The starting design is a 123-residue nanobody (VHH) directed at the Sigma D regulator of the Alteromonas/Salinimonas group. All structures and binding effects described here are computed predictions, and none is an experimental finding.

Target sequence: MLDKLEQLQDQWGGHSTIVDSWLNARQQLLIHYCQLAGLNKTSVSLPEQQQVSEFCNMLMDYLSAGHFEVYELLVSDDDEGLGLKQRVYPLLSATTDSALKFNDDFATELSAVNSRRFDRELAALGEVLEDRFTLEDKLIQHMFEAHGPKHIQRAQQAKSD

Starting design: QVQLVESGGGLVQAGGSLRLSCAASGFISRTDFMGWYRQAPGKEREFVAAISVSGGRTYYADSVKGRFTISRDNAKNTVYLQMNSLKPEDTAVYYCAVIRLGGVISEEAVDYWGQGTQVTVSS

Modelled complex:
Amino acid sequence: MLDKLEQLQDQWGGHSTIVDSWLNARQQLLIHYCQLAGLNKTSVSLPEQQQVSEFCNMLMDYLSAGHFEVYELLVSDDDEGLGLKQRVYPLLSATTDSALKFNDDFATELSAVNSRRFDRELAALGEVLEDRFTLEDKLIQHMFEAHGPKHIQRAQQAKSD
Amino acid sequence: QVQLVESGGGLVQAGGSLRLSCAASGFISRTDFMGWYRQAPGKEREFVAAISVSGGRTYYADSVKGRFTISRDNAKNTVYLQMNSLKPEDTAVYYCAVIRLGGVISEEAVDYWGQGTQVTVSS
Repeated sequence: MLDKLEQLQDQWGGHSTIVDSWLNARQQLLIHYCQLAGLNKTSVSLPEQQQVSEFCNMLMDYLSAGHFEVYELLVSDDDEGLGLKQRVYPLLSATTDSALKFNDDFATELSAVNSRRFDRELAALGEVLEDRFTLEDKLIQHMFEAHGPKHIQRAQQAKSD
Repeated sequence: QVQLVESGGGLVQAGGSLRLSCAASGFISRTDFMGWYRQAPGKEREFVAAISVSGGRTYYADSVKGRFTISRDNAKNTVYLQMNSLKPEDTAVYYCAVIRLGGVISEEAVDYWGQGTQVTVSS
């Protein structure tokens, strides 16, 4: 996940401040996920509530930025973009629902949860996030192919016509 | 079941200010957003601003950034839109909304709409 993210940031960087900030938020989310997952490797105890609450807050920031700001920037207003939207958005919604459930279960109260349940649910969230990032990367790649390096692509197409 | 009641609309001169309020009754999930959409005559309804129910996250349409501020009073279950430096193009019916994050990525993500309040900005 981190290696793919760094490659996308290198490709996309500088084209949109909103998209750049969002991809940086994804990177920070992944770093904190790994810290939570690592903290539970050798212990039967739950992590500190503050650490889980901070991660869940970052998760909600990431999800909402996508919803309100980013996805509309990534999908073109043409037949290809509409088709991509129809294939991808329902699957994004399913991953959102899974992430919201994790937030509801753990963001504010861990005291009724044992560490085995937390570890299982955190691992399941990791799989959900991997699926979500793959879907979002399809949107990013679509927009890169449509707009960047858009001048070269459009100039080459105009010469061929 | 959620009901949303907007208030604070009216007529104002360009450059002026208005503050819209939206009182909500009923249950709203902590992962939801409350916000504002607007519809000018002959135009599609468009997003204006949203705030998370927890109050920590705000989003604005580009056309209103720096001029509008959304806020929430959790004790009163009320959302406010402070609109400064108003322009004639801000003239619209403003709708309060409850927005599900887990829904589709569009206007269809709105679970509940208010009745709307008219804002008219004269030149």

Numbering is sequential along each chain and follows no antibody scheme. Residues belong to the binder unless assigned to the target.

The binder sits on a helical face of the target. F33, framework F47, A50, Y59 and I99 gather around target F68. In CDR1, T31 rests on target M60 and L100, while in CDR2, R57 forms a salt bridge with target D61. CDR3 contributes L101 against target L63, S64, H67 and L100, and I105 against target Y71 and Y89. Each mutant is built on and compared with the template, the best design up to that point.

## Mutant 1: G103→V

G103, in CDR3, makes a backbone hydrogen bond to target S93. Benchmarked against the template, the G103→V mutant ranks higher for predicted binding and replaces it. Valine packs against target Y71, Y89, L92 and S93, and its backbone bonds to target H67. Neighbouring G102 gains backbone bonds to target H67 and T96. The branched side chain probably covers a largely hydrophobic patch that glycine cannot fill.

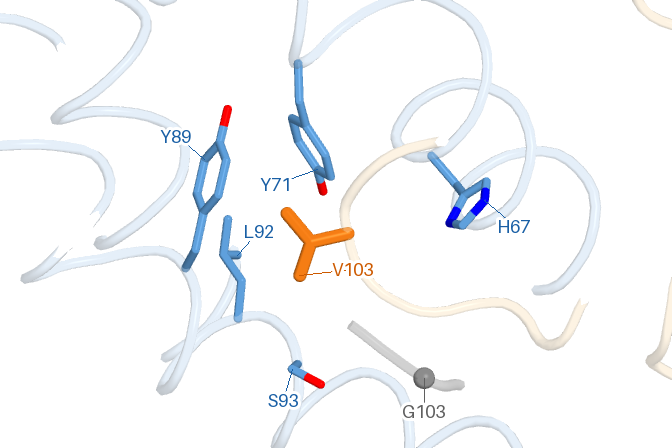
G103→V near target H67, Y71, Y89, L92 and S93, with the old residue gray, the new one orange and target residues blue. Only one of the repeated predictions is pictured each time, with dashes for its possible hydrogen bonds; the text follows the consensus of the predictions, so the two can differ.

## Mutant 2: V104→T

V104, in CDR3, touches target Y89 and bonds through its backbone to target H67. The computed effect of V104→T on binding is positive, and the change is carried forward. Threonine, similar in shape but more polar, keeps the backbone bond and loses the Y89 contact, while G102 loses its bond to target T96. These contacts do not explain the gain.

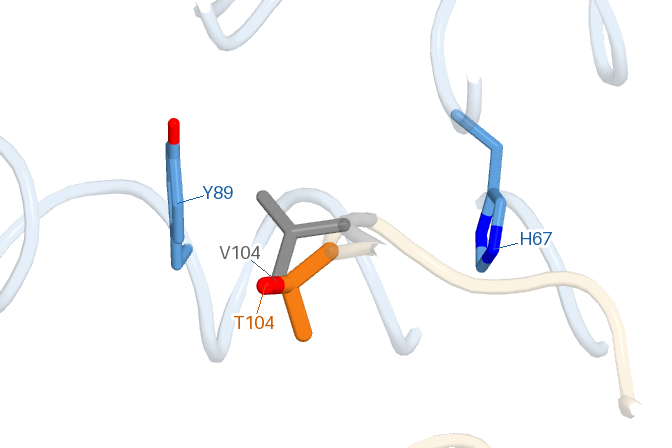
V104→T beside target H67 and Y89.

## Mutant 3: R100→K

R100, in CDR3, only grazes target H67. Predicted binding after R100→K is on par with that of the template, so arginine stays. Lysine brushes target H67 and D97. Both side chains are long and positively charged, and neither appears closely engaged in this template.

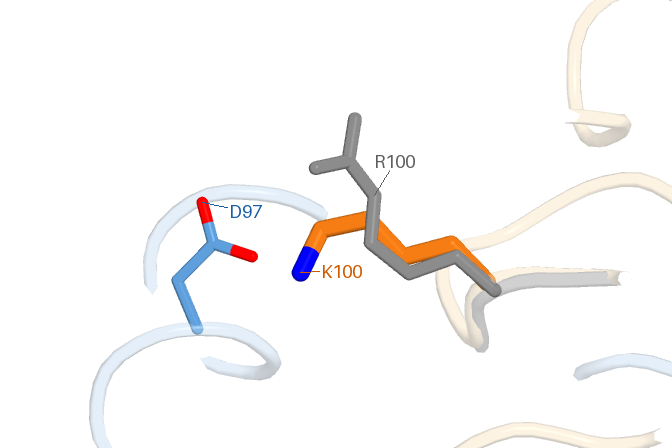
R100→K beside target D97.

## Mutant 4: G55→N/G56→D/A109→T

The CDR2 glycines G55 and G56 have no persistent target contact, and A109 in CDR3 lightly touches target H67. The modeled complex suggests that G55→N/G56→D/A109→T tightens binding, and all three changes enter the template.

N55 hydrogen-bonds to target N57 and D61, T109 packs against target H67, and D56 makes no lasting contact. In CDR1, S29, R30 and T31 gain contacts with target D104, T108 and N103, respectively. R57 loses its contacts with target N57 and M60, and V103 its bond to target H67. A broader interface may account for the gain, but no single change can be credited.

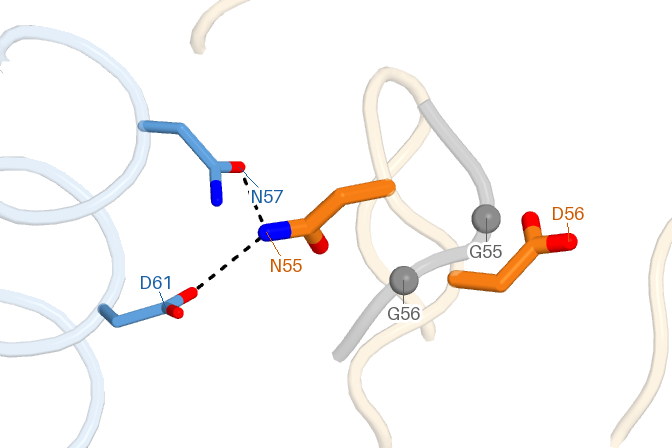
G55→N/G56→D near target N57 and D61, with the earlier binder superposed on the new pose.

## Mutant 5: R30→L

R30, in CDR1, lies against T108 in a target loop. Under R30→L, predicted affinity does not appreciably move, and the template stands. Leucine makes only glancing contact with target T108, and T31 loses target N103. These peripheral contacts seem to contribute little.

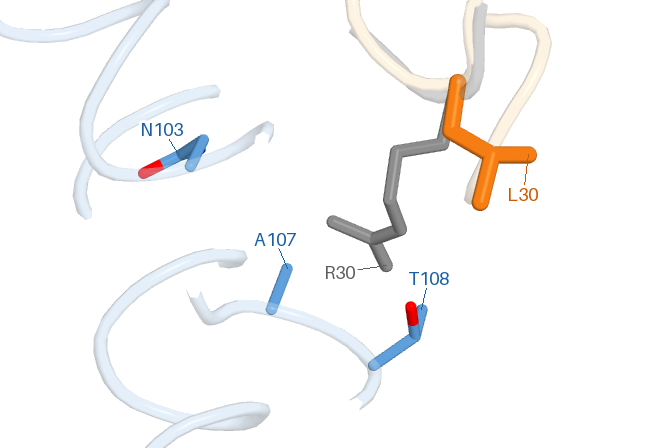
R30→L near target N103, A107 and T108.

## Mutant 6: L101→I

L101, in CDR3, nestles among target M60, L63, S64, H67, F68 and L100. There is reason to expect that L101→I makes binding neither stronger nor weaker, so leucine is retained. Isoleucine reaches the same residues, suggesting that this pocket accepts different branching when size and hydrophobicity are preserved.

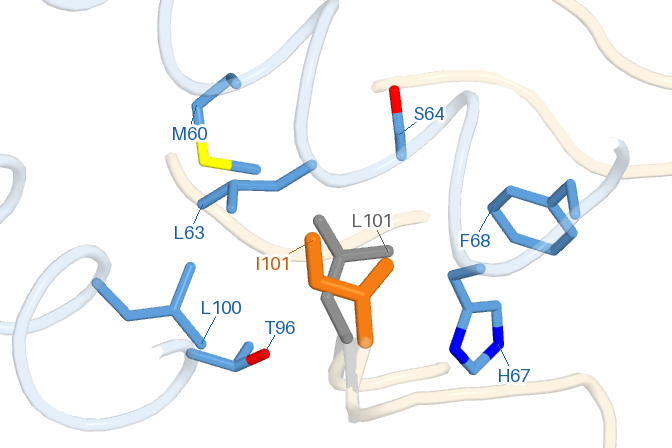
L101→I among target M60, L63, S64, H67, F68, T96 and L100.

## Mutant 7: L101→N

This change places an amide where leucine meets target M60, L63, S64, H67, F68 and L100. The L101→N mutant ranks far below the template for predicted binding and is set aside. Asparagine only skims the pocket, and S29, R30 and T31 lose contacts with target D104, T108 and N103, although I105 gains target E72. Given the isoleucine result, the likely cause is a polar group in a site that needs nonpolar bulk.

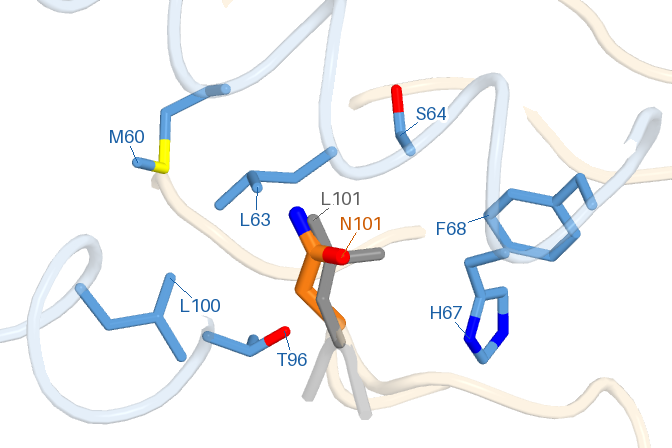
L101→N among target M60, L63, S64, H67, F68, T96 and L100.

## Mutant 8: G102→A

The backbone of G102, in CDR3, hydrogen-bonds to target H67 and T96. The predicted effect of G102→A on binding is neutral, and glycine stays. Alanine preserves both bonds, though L101 loses touch with target M60. The position apparently works through its backbone and has room for a methyl group.

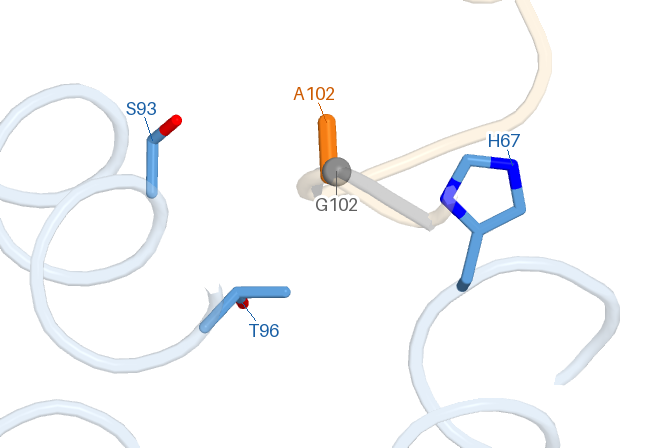
G102→A near target H67, S93 and T96.

## Mutant 9: A50→L/L101→N/T104→I

A50, in CDR2, contacts target F68, L101 fills the pocket beside it, and T104 now rests on target Y71 and Y89. Modeled binding after A50→L/L101→N/T104→I is much worse than that of the template, which is kept. The binder adopts a different pose, with L50 on target L91, N101 bonded to target T134 and I104 on target Q141. L101→N is damaging alone and may suffice to explain the loss, so the other changes cannot be judged.

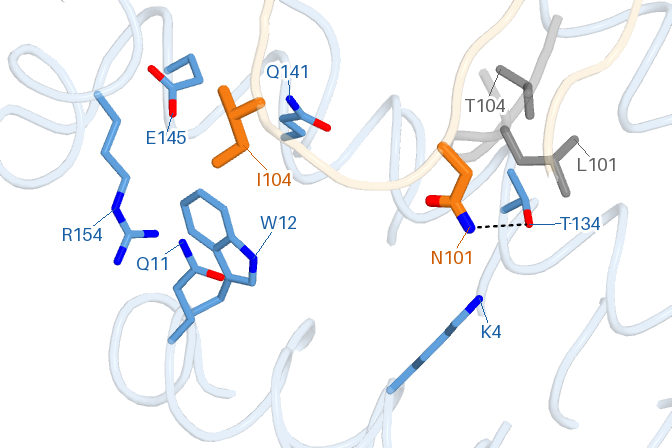
L101→N/T104→I with target K4, Q11, W12, T134, Q141, E145 and R154, and the earlier binder superposed on the new pose.

## Mutant 10: T104→V

T104 lies against target Y71 and Y89, and this change restores the starting residue. The modeled complex suggests that T104→V leaves binding essentially unchanged, and threonine remains. Valine keeps only the Y89 contact. The advantage of threonine in mutant 2 does not recur, so it may depend on the surrounding design.

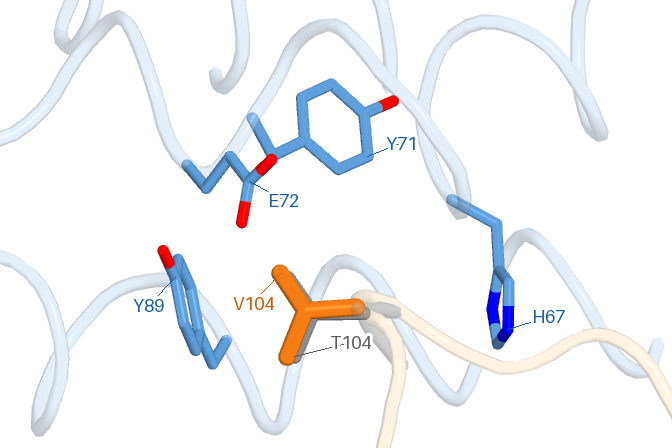
T104→V near target H67, Y71, E72 and Y89.

## Mutant 11: Y59→L

Y59, in CDR2, spans target S64, A65, F68 and E69, hydrogen-bonding to S64 and the backbone of A65. Under Y59→L, predicted affinity falls sharply, and the change is dropped. No reliable pose emerges. Leucine lacks both the flat ring and the hydroxyl, so it probably cannot reproduce this combination of packing and hydrogen bonding.

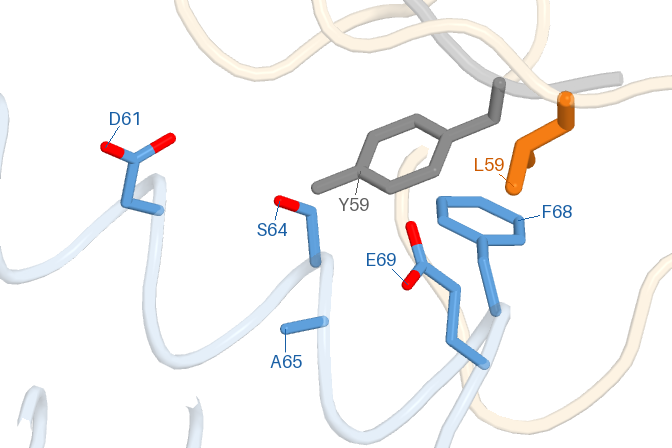
Y59→L near target D61, S64, A65, F68 and E69.

## Mutant 12: F33→Y/Y59→D/L101→V

F33, in CDR1, contacts target S64 and F68, which Y59 and L101 also touch. F33→Y/Y59→D/L101→V is expected to make binding far weaker, and the template stands. The binder cannot be placed with confidence. Aspartate removes the tyrosine ring and could put negative charge near target E69, while valine may underfill its pocket. The contribution of each change is unresolved.

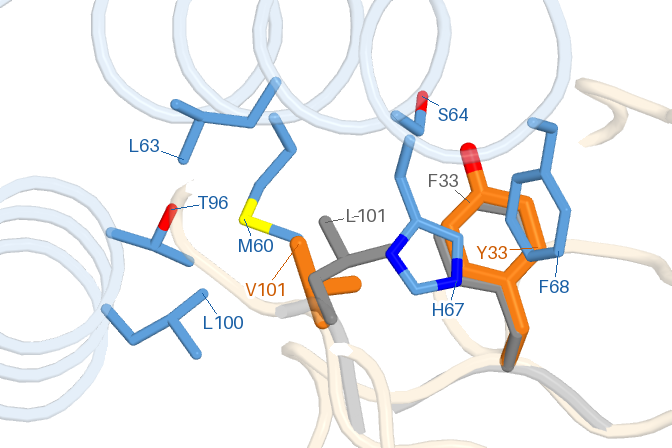
L101→V/F33→Y superposed on the template pose, near target M60, L63, S64, H67, F68, T96 and L100.

## Mutant 13: Y59→D/I99→L/R100→L

Y59 and the CDR3 residue I99 both touch target F68. In the current template, R100 forms a salt bridge with target D97 and lies against target L100. Against the template, Y59→D/I99→L/R100→L ranks much lower for predicted binding and is discarded. The model finds no dependable pose. Loss of Y59 is a plausible cause, as in mutant 11, though removing the salt bridge may add to it.

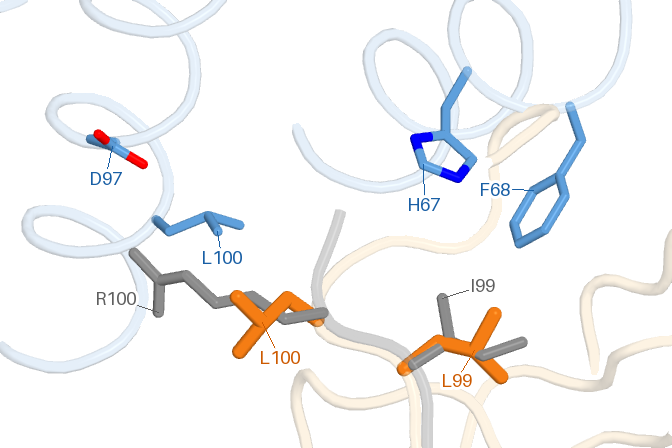
R100→L/I99→L superposed on the template pose, near target H67, F68, D97 and L100.

## Mutant 14: F33→L/Y59→F/R100→D

F33 packs against target S64 and F68, Y59 bonds to target S64 and A65, and R100 pairs with target D97. The computed effect of F33→L/Y59→F/R100→D on binding is strongly negative, and none of the changes is kept.

F59 retains the ring packing without the hydrogen bonds, L33 touches only target F68, and D100 loses the salt bridge. S29, N55 and G102 also lose hydrogen bonds, although R30 and I105 gain contacts. Missing polar interactions and repulsion from target D97 are plausible causes, but this combination cannot separate them.

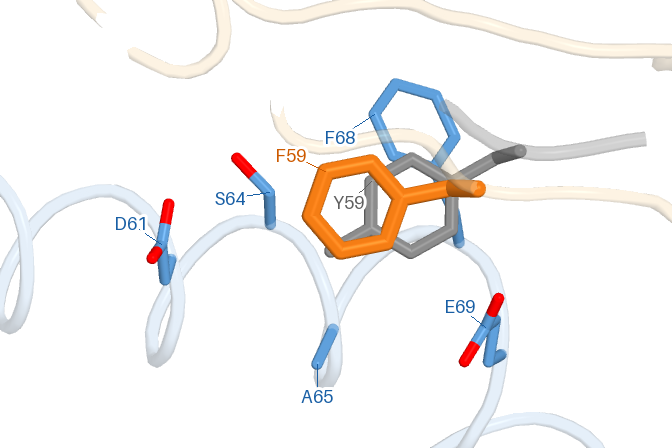
Y59→F near target D61, S64, A65, F68 and E69.

## Mutant 15: V103→G/T104→V/T109→A

These changes restore three starting residues in CDR3, where V103 covers target Y71, Y89, L92 and S93, T104 shares the two tyrosines, and T109 meets target H67. Predicted binding after V103→G/T104→V/T109→A is worse than that of the template, which is retained.

G103 offers only a backbone bond to target H67, V104 keeps target Y89, and A109 hardly reaches target H67. R100 loses its salt bridge, and G102 its bond to target T96. Because T104→V is neutral alone and G103→V helps in mutant 1, lost packing at 103 is the likeliest cause, though T109→A may contribute.

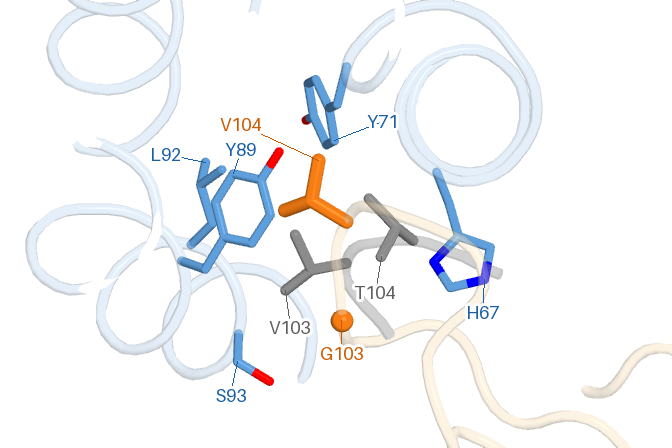
V103→G/T104→V near target H67, Y71, Y89, L92 and S93.

## Mutant 16: R57→K/L101→D/V103→S

R57 rests against target D61, while L101 and V103 occupy their largely hydrophobic sites. The modeling suggests that R57→K/L101→D/V103→S greatly loosens binding, so the template is unchanged. No convincing pose is obtained. Burying a charge at 101 and shrinking the side chain at 103 are probably costly, consistent with earlier mutants. The effect of R57→K is unknown.

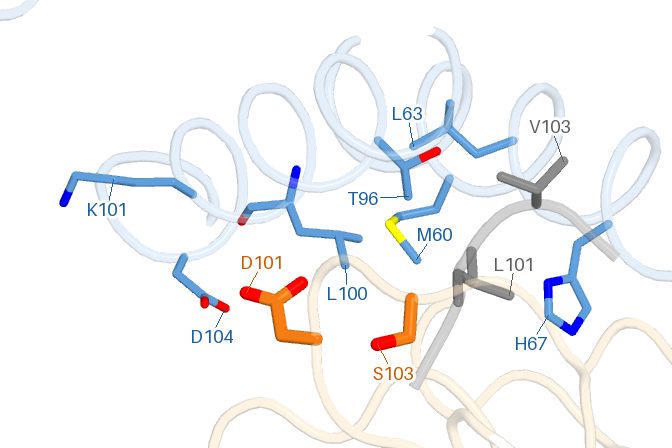
L101→D/V103→S superposed on the template pose, near target M60, L63, H67, T96, L100, K101 and D104.

## Mutant 17: S29→L

S29, in CDR1, hydrogen-bonds to target D104. Under S29→L, computed affinity stays about level, and serine is kept. Leucine loses the bond and merely brushes target D104. A hydrogen bond at the rim may be worth little because water competes for it.

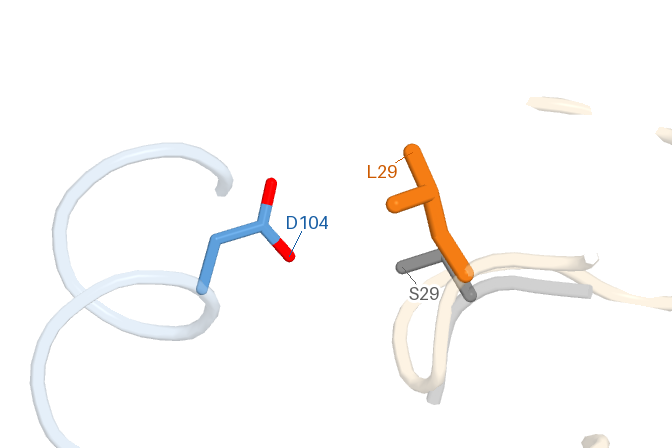
S29→L beside target D104.

## Final design and target preferences

The best design is mutant 4, which carries G55→N/G56→D/G103→V/V104→T/A109→T. Its predicted binding is far better than that of the starting design, and its interface is modeled with confidence.

Final design: QVQLVESGGGLVQAGGSLRLSCAASGFISRTDFMGWYRQAPGKEREFVAAISVSNDRTYYADSVKGRFTISRDNAKNTVYLQMNSLKPEDTAVYYCAVIRLGVTISEETVDYWGQGTQVTVSS

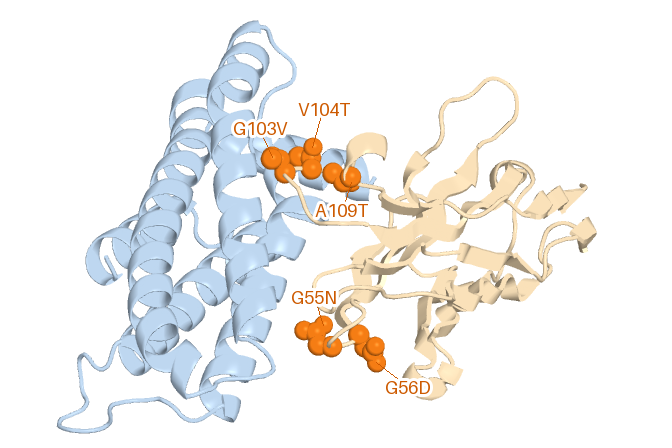
The final complex, with the target pale blue, the binder pale orange and side chains that differ from the start as orange spheres.

The predictions favor a hydrophobic core supported by hydrogen bonds. Position 101 needs a leucine-sized nonpolar side chain, with isoleucine equally acceptable. Position 103 prefers valine to glycine against target Y71, Y89 and L92. Position 59 favors tyrosine, whose ring and hydroxyl both engage the target helix around S64 to E69. F33, F47, A50 and I99 complete the packing around target F68, though none is tested alone.

N55, D56 and T109 are favored as a group, and a positive charge at 100 plausibly suits target D97. There is more latitude at 29 and 30, which accept leucine, at 102, which accepts alanine, and at 104, which accepts valine or threonine. The predictions argue most strongly against polar or charged residues at 101 and against replacing Y59.